A tryptophan on a loop offers its broad indole ring at one side of this site on a bacterial YdhG-like domain-containing protein. The site also includes strands bearing methionine and phenylalanine, a loop with asparagine and serine, and many lysines and arginines.

Target sequence: MASPVDDYLQTPGPWRDEMQALRPVLLDSGLDEALKWAKPCYAHAGENIAIMQPMKDFLALMFFKGALVDDPDGILREQGPNSRAAKRLEFTGVEAIRAAEPQLRALVASAIAVEASGAKLPPRGELELPEELTEALADDAELSAAFDALTPGRQRGYALHIAGAKQAETRRNRVAKHRPRILAGKGLRD

Starting minibinder, 64 residues: SEEIREAIDELRVVAKEIVEENAGANESFLFMAAFEWHRKNYGLDIYEFSDAELEEVLEIIRAN

Predicted complex (target, then binder):
């Protein structure tokens, strides 16, 4: 009987031809294929290496520890803000996949080597507050007490959101904007 | 971990908005939108979640 990934790829849908082109390269690289989270996922020795991600505008091949993978041609893209590890290749056609095959095989080999070596990302650092938040907490005892009472996750959420602004004045405005939510014990979006 | 559990619990509160903001998107896209939300709001990358936690995120999306 066909595997779950065989069944997935027999169903018409966006990027099907591209996934079909990509699959043999991943299988030839010795990865273990499974359908995980409704997507073809590729593992080595029980550790997830890469997963196919059909997106609206492209097919992504996401490498779970992409930051550790040797990428001499610089073809891996960031997943977005605050990404520490996962990076992706983005494809919009079968021809692009075929042209990238040597680099793809090298990336997969590197990702396998990362897992075999036991290499790990550094631990998440201690929560580092943007200067503007630290200043506001120093100047406002009520805000400081409320912020300290938040869970670590909520504290990190605010810190990352405030730090995401490039301009100091925008960071200060974000602190001021979120003051009522912090006083209410709420996270950024609850 | 406690931080990951908290992030998943907050996703349950906001999942309807994520689904509505991405109306017409398939399940796979919505699953990844949830992880972009976790990354933006908690600094949590997808590899930090266990397979069971990833399945829980998928179930939350499916429910909305």

All structures here are predictions, and the binding outcomes are computed from them rather than measured. Each mutant is made from, and compared with, the parent sequence, meaning the best binder so far.

What Asp45→Pro/Leu54→Lys does is reduce predicted binding. In the parent sequence, loop residue Asp45 hydrogen-bonds to target Ser83 and the backbone of Arg84 through Ala86, while Leu54 in helix 3 rests on the tryptophan, Trp37. The mutant cannot be placed reliably. A charge beside the indole may be unwelcome, but the two mutations are not separated.

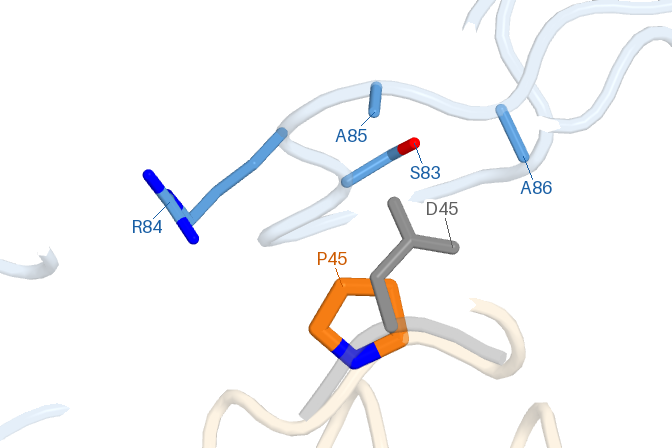
Asp45→Pro overlaid on the parent pose, with the old side chain gray, the new one orange, and target Ser83, Arg84, Ala85 and Ala86 blue. These views use one predicted model apiece and draw its polar contacts as dashes; the text follows the consensus of the predictions, so the two can differ.

With Leu54→Met, the binder's modelled hold on the target is tighter. Methionine keeps the Trp37 contact and also reaches target Phe64, while binder Ser28 and Asp51 gain hydrogen bonds to target Pro54 and Trp37. An unbranched nonpolar side chain may settle beside the ring more easily than leucine. Met54 is carried forward.

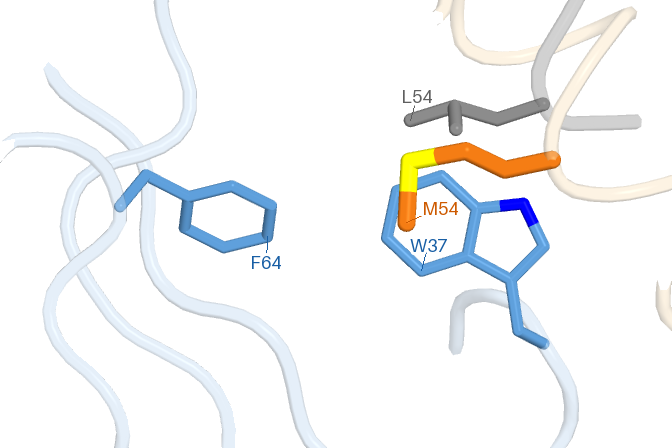
Leu54→Met with target Trp37 and Phe64.

Given Tyr42→Gln/Met54→Asp, binding is expected to be greatly diminished. Tyr42 in helix 2 lies against target Gly153 and bonds through its backbone to Arg124. No dependable complex emerges for the mutant. Putting a carboxylate against target Trp37 and Phe64 is plausibly costly, though losing the tyrosine may also matter.

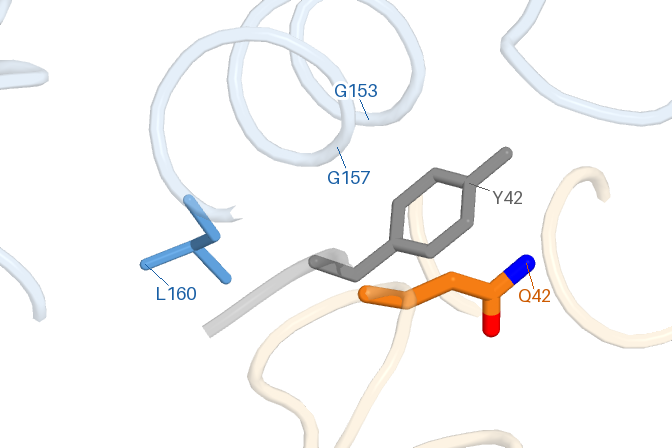
Tyr42→Gln with target Gly153, Gly157 and Leu160.

Glu6→Arg/Glu10→Asp is predicted to make a worse binder. These helix 1 glutamates hydrogen-bond to target Thr151 and the Arg189 backbone, respectively. The mutant's placement is uncertain, so repulsion between the new arginine and this basic part of the target is only a possible explanation.

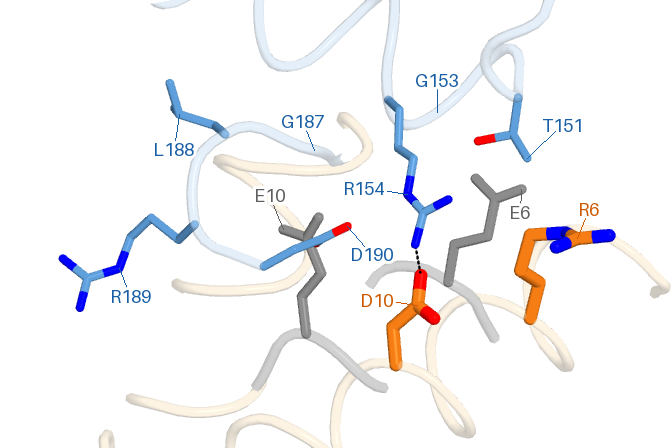
Glu6→Arg/Glu10→Asp near target Thr151, Arg154, Arg189 and Asp190.

If the binder undergoes Tyr42→Gln/Tyr47→Lys, its complex is predicted to form far less readily. The loop's Tyr47 ordinarily nestles among target Phe64, Arg84, Ala85 and Leu121. Removing two aromatic rings and adding positive charge near Arg84 could both hurt, but there is no trustworthy mutant pose to check.

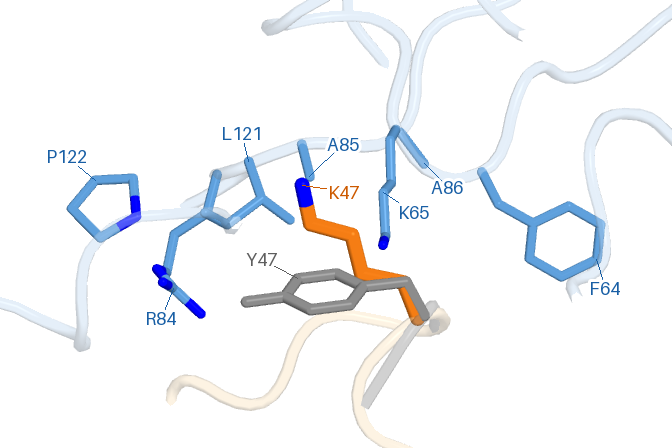
Tyr47→Lys overlaid on the parent pose, with target Phe64, Arg84, Ala85 and Leu121.

What Glu3→Asp/Arg39→Glu does is boost predicted binding greatly. In helix 2, Arg39 bonds to the backbone of target Gln79 and Pro81; Glu39 instead bonds to the Arg84 backbone and forms a salt bridge with Arg124. In helix 1, Asp3 trades an Arg124 salt bridge for a hydrogen bond to the target's Gly153 backbone. An acid at 39 probably suits these basic surroundings, though the credit belongs to the pair. Both are kept.

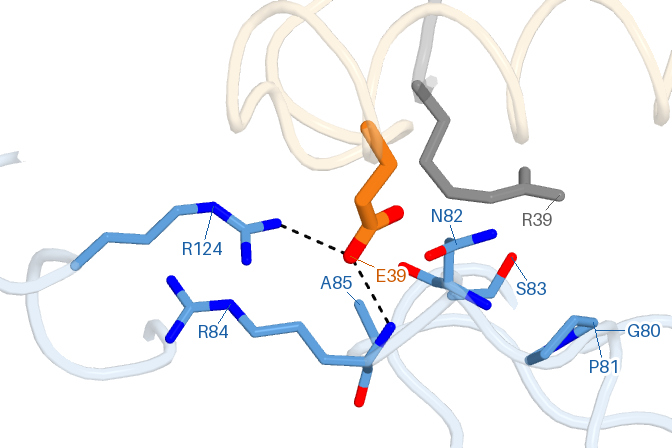
Arg39→Glu with target Asn82, Ser83, Arg84 and Arg124.

After Phe29→Glu/Asp45→Pro, the computed hold is tighter. Phe29 in helix 2 only grazes target Met55, whereas Glu29 lies against it and hydrogen-bonds to the Lys56 backbone. Pro45 gives up salt bridges to target Arg84 and Arg124 and just brushes Ala85, but its neighbours gain: binder Ile46 meets target Met62, and binder Glu48 pairs with Lys120. The new hydrogen bond, a stiffer loop, or both may be responsible. Both mutations join the parent sequence.

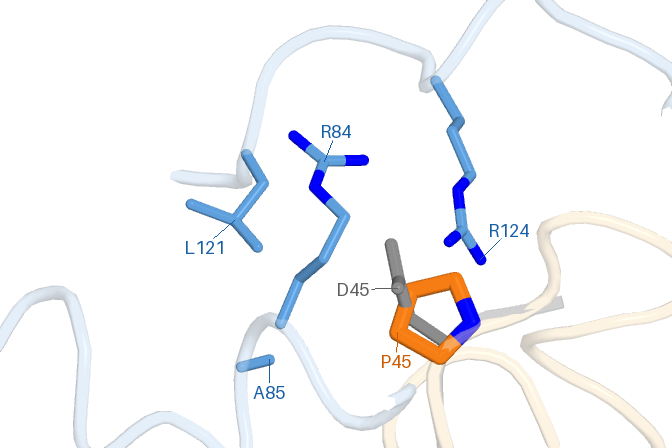
Asp45→Pro with target Arg84, Ala85, Leu121 and Arg124.

Given Glu36→Asp/Met54→Ala, expected binding is essentially unaltered. Asp36 in helix 2 preserves the hydrogen bonds to the backbone and side chains of target Asn82 and Ser83. Ala54 loses Phe64 but still touches Trp37, suggesting that the reach to Phe64 is dispensable. The parent sequence stays.

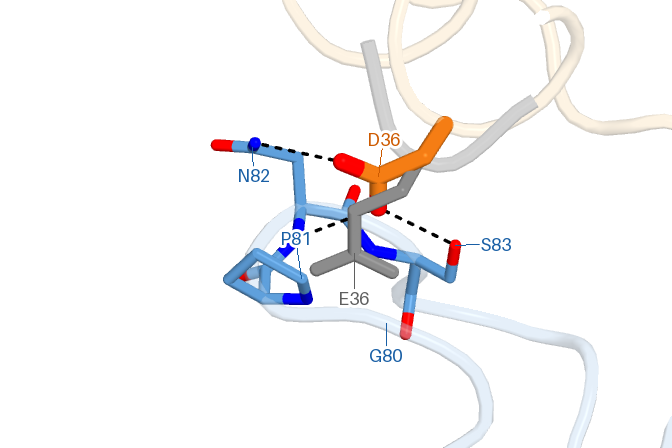
Glu36→Asp with target Gly80, Pro81, Asn82 and Ser83.

Glu36→Trp gives what is predicted to be a worse binder. The new ring leans on target Gly80, Pro81 and Ser83 but makes none of the glutamate's hydrogen bonds. This loop seems to prefer a compact acceptor to a large covering surface.

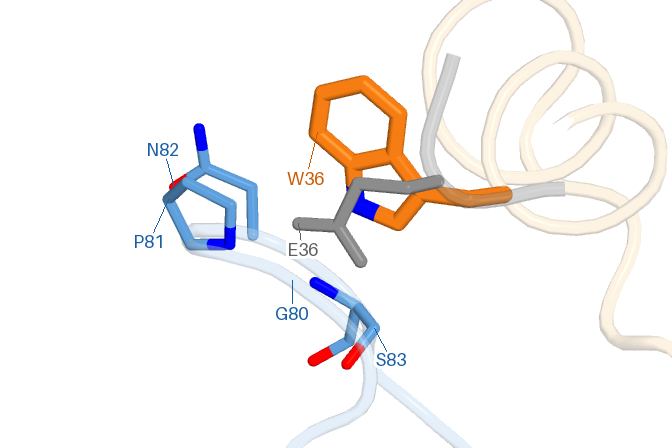
Glu36→Trp beside the target loop from Gly80 to Ser83.

With Met32→Arg/Asp51→Glu, the complex is expected to form far less readily. Met32 in helix 2 fits among target Gln53, Met62 and Gln79. Asp51 in helix 3 pairs with target Lys36 and hydrogen-bonds to Asn48 and Trp37. The mutant has no convincing placement; burying a charge at 32 or overextending the acid at 51 could each be to blame.

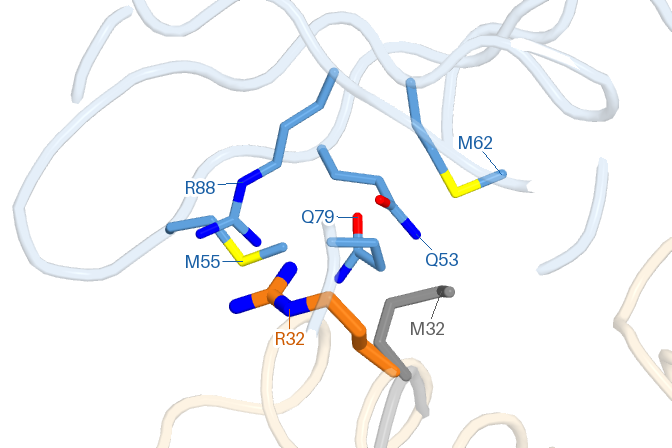
Met32→Arg overlaid on the parent pose, with target Gln53, Met55, Met62, Gln79 and Arg88.

Ile46→Met basically leaves predicted binding as it was. Either side chain at this loop position covers target Met62 and Phe64, so the patch appears to accept more than one hydrophobic shape. Ile46 is retained.

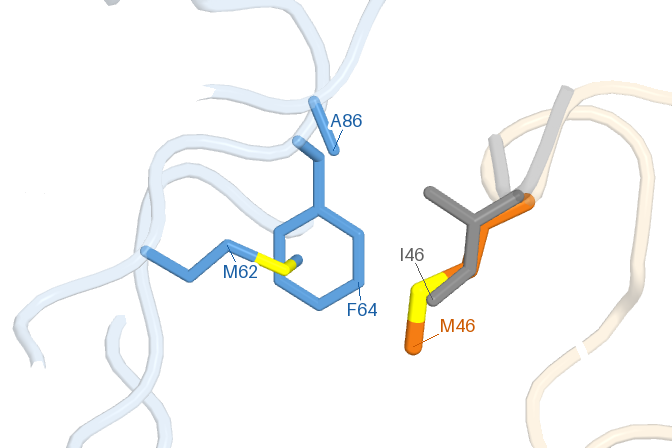
Ile46→Met with target Met62, Phe64 and Ala86.

After Glu17→Asp, the modelled hold is about the same. Neither acid at this helix 1 position makes lasting contact with the target, which probably explains the indifference. The mutation is not adopted.

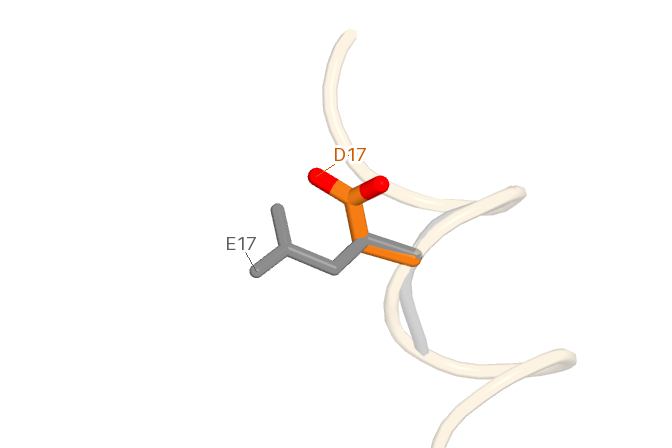
Glu17→Asp with the old binder overlaid on the new pose and no target residue near enough to draw.

Given Leu58→Lys, expected binding is sharply diminished. Leu58 in helix 3 sits against target Trp37, and the mutant finds no reliable pose. As the only mutation here, it suggests that the indole needs a nonpolar neighbour at this position.

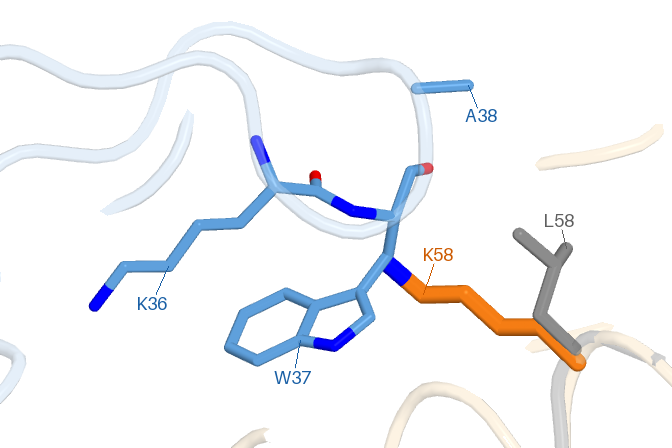
Leu58→Lys overlaid on the parent pose, with target Lys36, Trp37 and Ala38.

Met32→Leu/Glu36→His is computed to be a far worse binder. Leu32 touches target Met55 and Gln79 but no longer Gln53 or Met62. His36 meets target Gln79 and Ser83 without the acid's hydrogen bonds. Two attachment points change together, so neither can take the blame alone.

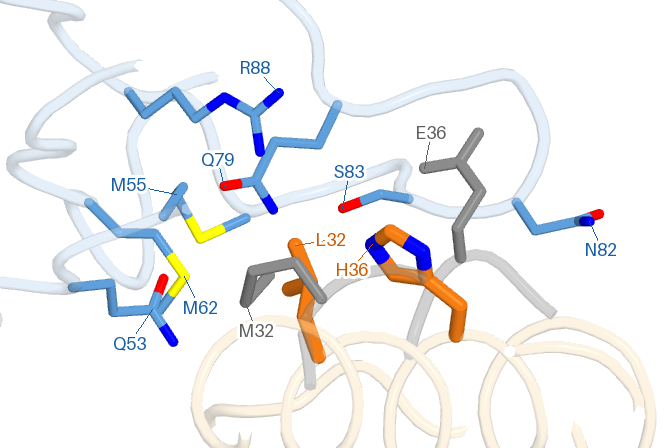
Met32→Leu/Glu36→His with target Gln53, Met55, Met62, Gln79, Asn82 and Ser83.

If the binder takes Glu29→Val/Phe31→Ala, its complex is predicted to form much less readily. Val29 keeps target Met55 but cannot bond to the Lys56 backbone, and Ala31 in helix 2 loses the phenylalanine's contact with Trp37. Nearby, binder Asn26 and Ser28 let go of target Pro54, and binder Glu27 of target Lys39, suggesting that this whole edge loosens.

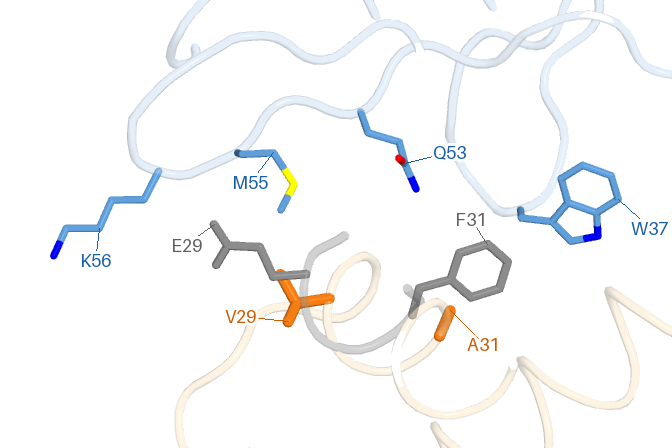
Glu29→Val/Phe31→Ala with target Trp37, Gln53, Met55 and Lys56.

What Met32→Tyr does is reduce predicted binding. Tyrosine keeps target Gln53 and Met62 and exchanges Gln79 for Met55. The contacts alone hardly explain the drop; a rigid ring may fit this space less well than flexible methionine.

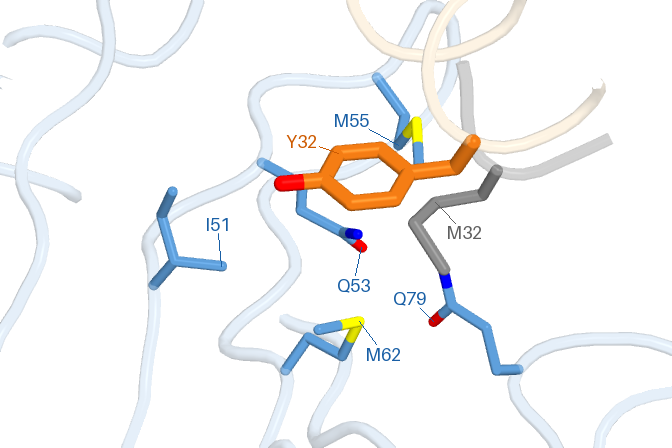
Met32→Tyr with target Gln53, Met55, Met62 and Gln79.

With Glu39→Phe, the computed hold is much looser. Phenylalanine still touches target Asn82, Ser83 and Arg84 and adds Leu121, but forfeits the hydrogen bond to the Arg84 backbone. Binder Glu36 also loses its bonds to Asn82. Extra nonpolar contact apparently cannot replace this polar network.

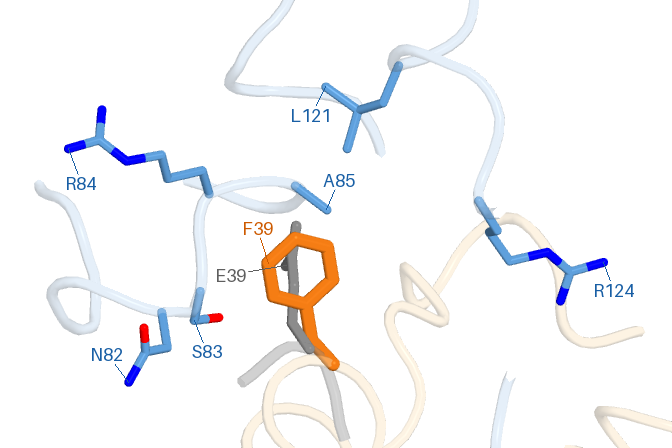
Glu39→Phe with target Asn82, Ser83, Arg84, Leu121 and Arg124.

Given Glu36→Asp/Lys40→Gln, binding is expected to be roughly unaltered. Asp36 again keeps the hydrogen bonds to target Asn82 and Ser83. Gln40 in helix 2 touches Asn82 as lysine does and adds a backbone bond to target Arg124, without evident benefit. Neither mutation is kept.

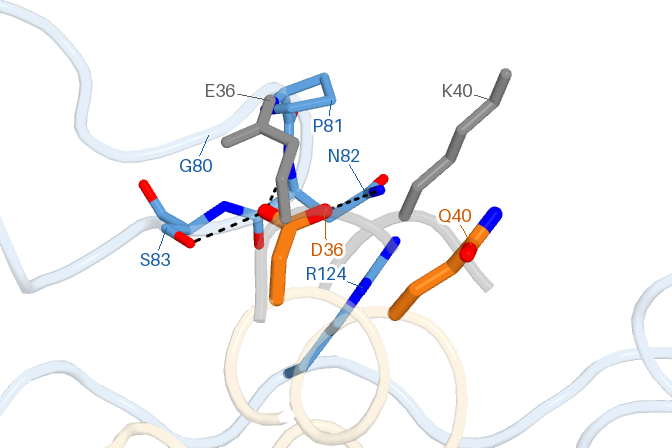
Glu36→Asp/Lys40→Gln with target Gly80, Pro81, Asn82, Ser83 and Arg124.

The best design overall carries Glu3→Asp/Phe29→Glu/Arg39→Glu/Asp45→Pro/Leu54→Met. It is predicted to bind far better than the start, with a confidently modelled interface.

Final sequence: SEDIREAIDELRVVAKEIVEENAGANESELFMAAFEWHEKNYGLPIYEFSDAEMEEVLEIIRAN

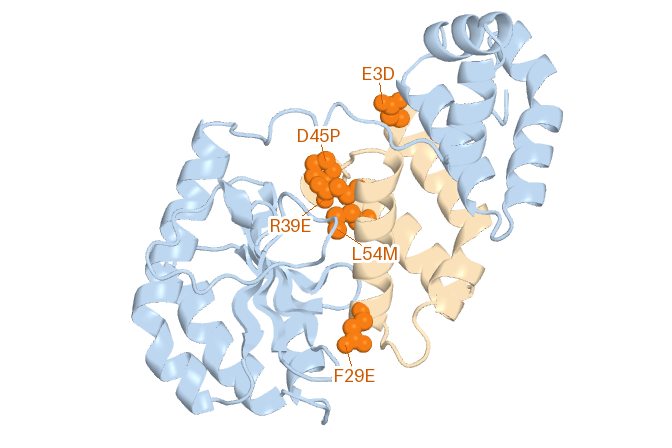
The whole final complex, with the target pale blue, the binder pale orange, and side chains that differ from the start as orange spheres.

The predictions favor a binder that surrounds target Trp37 with nonpolar side chains: phenylalanine at 31, leucine at 58, and methionine at 54, where alanine also appears tolerated. Binder Asp51 borders this cluster and pairs with target Lys36. Over the target's strands, they favor methionine at 32 and isoleucine or methionine at 46.

On the polar side, they favor acids that accept hydrogen bonds from the target's backbone: glutamate or aspartate at 36 and glutamate at 39 for the loop from Asn82 to Arg84. Binder Glu29, Asp3 and Pro45 are supported only by paired mutations, as is keeping Phe31, Tyr42, Tyr47 and Asp51. The changes to avoid are charges at 58 and probably 54, aromatic rings in place of the acids at 36 and 39, and replacements for Met32 that are bulky or, less certainly, branched or charged.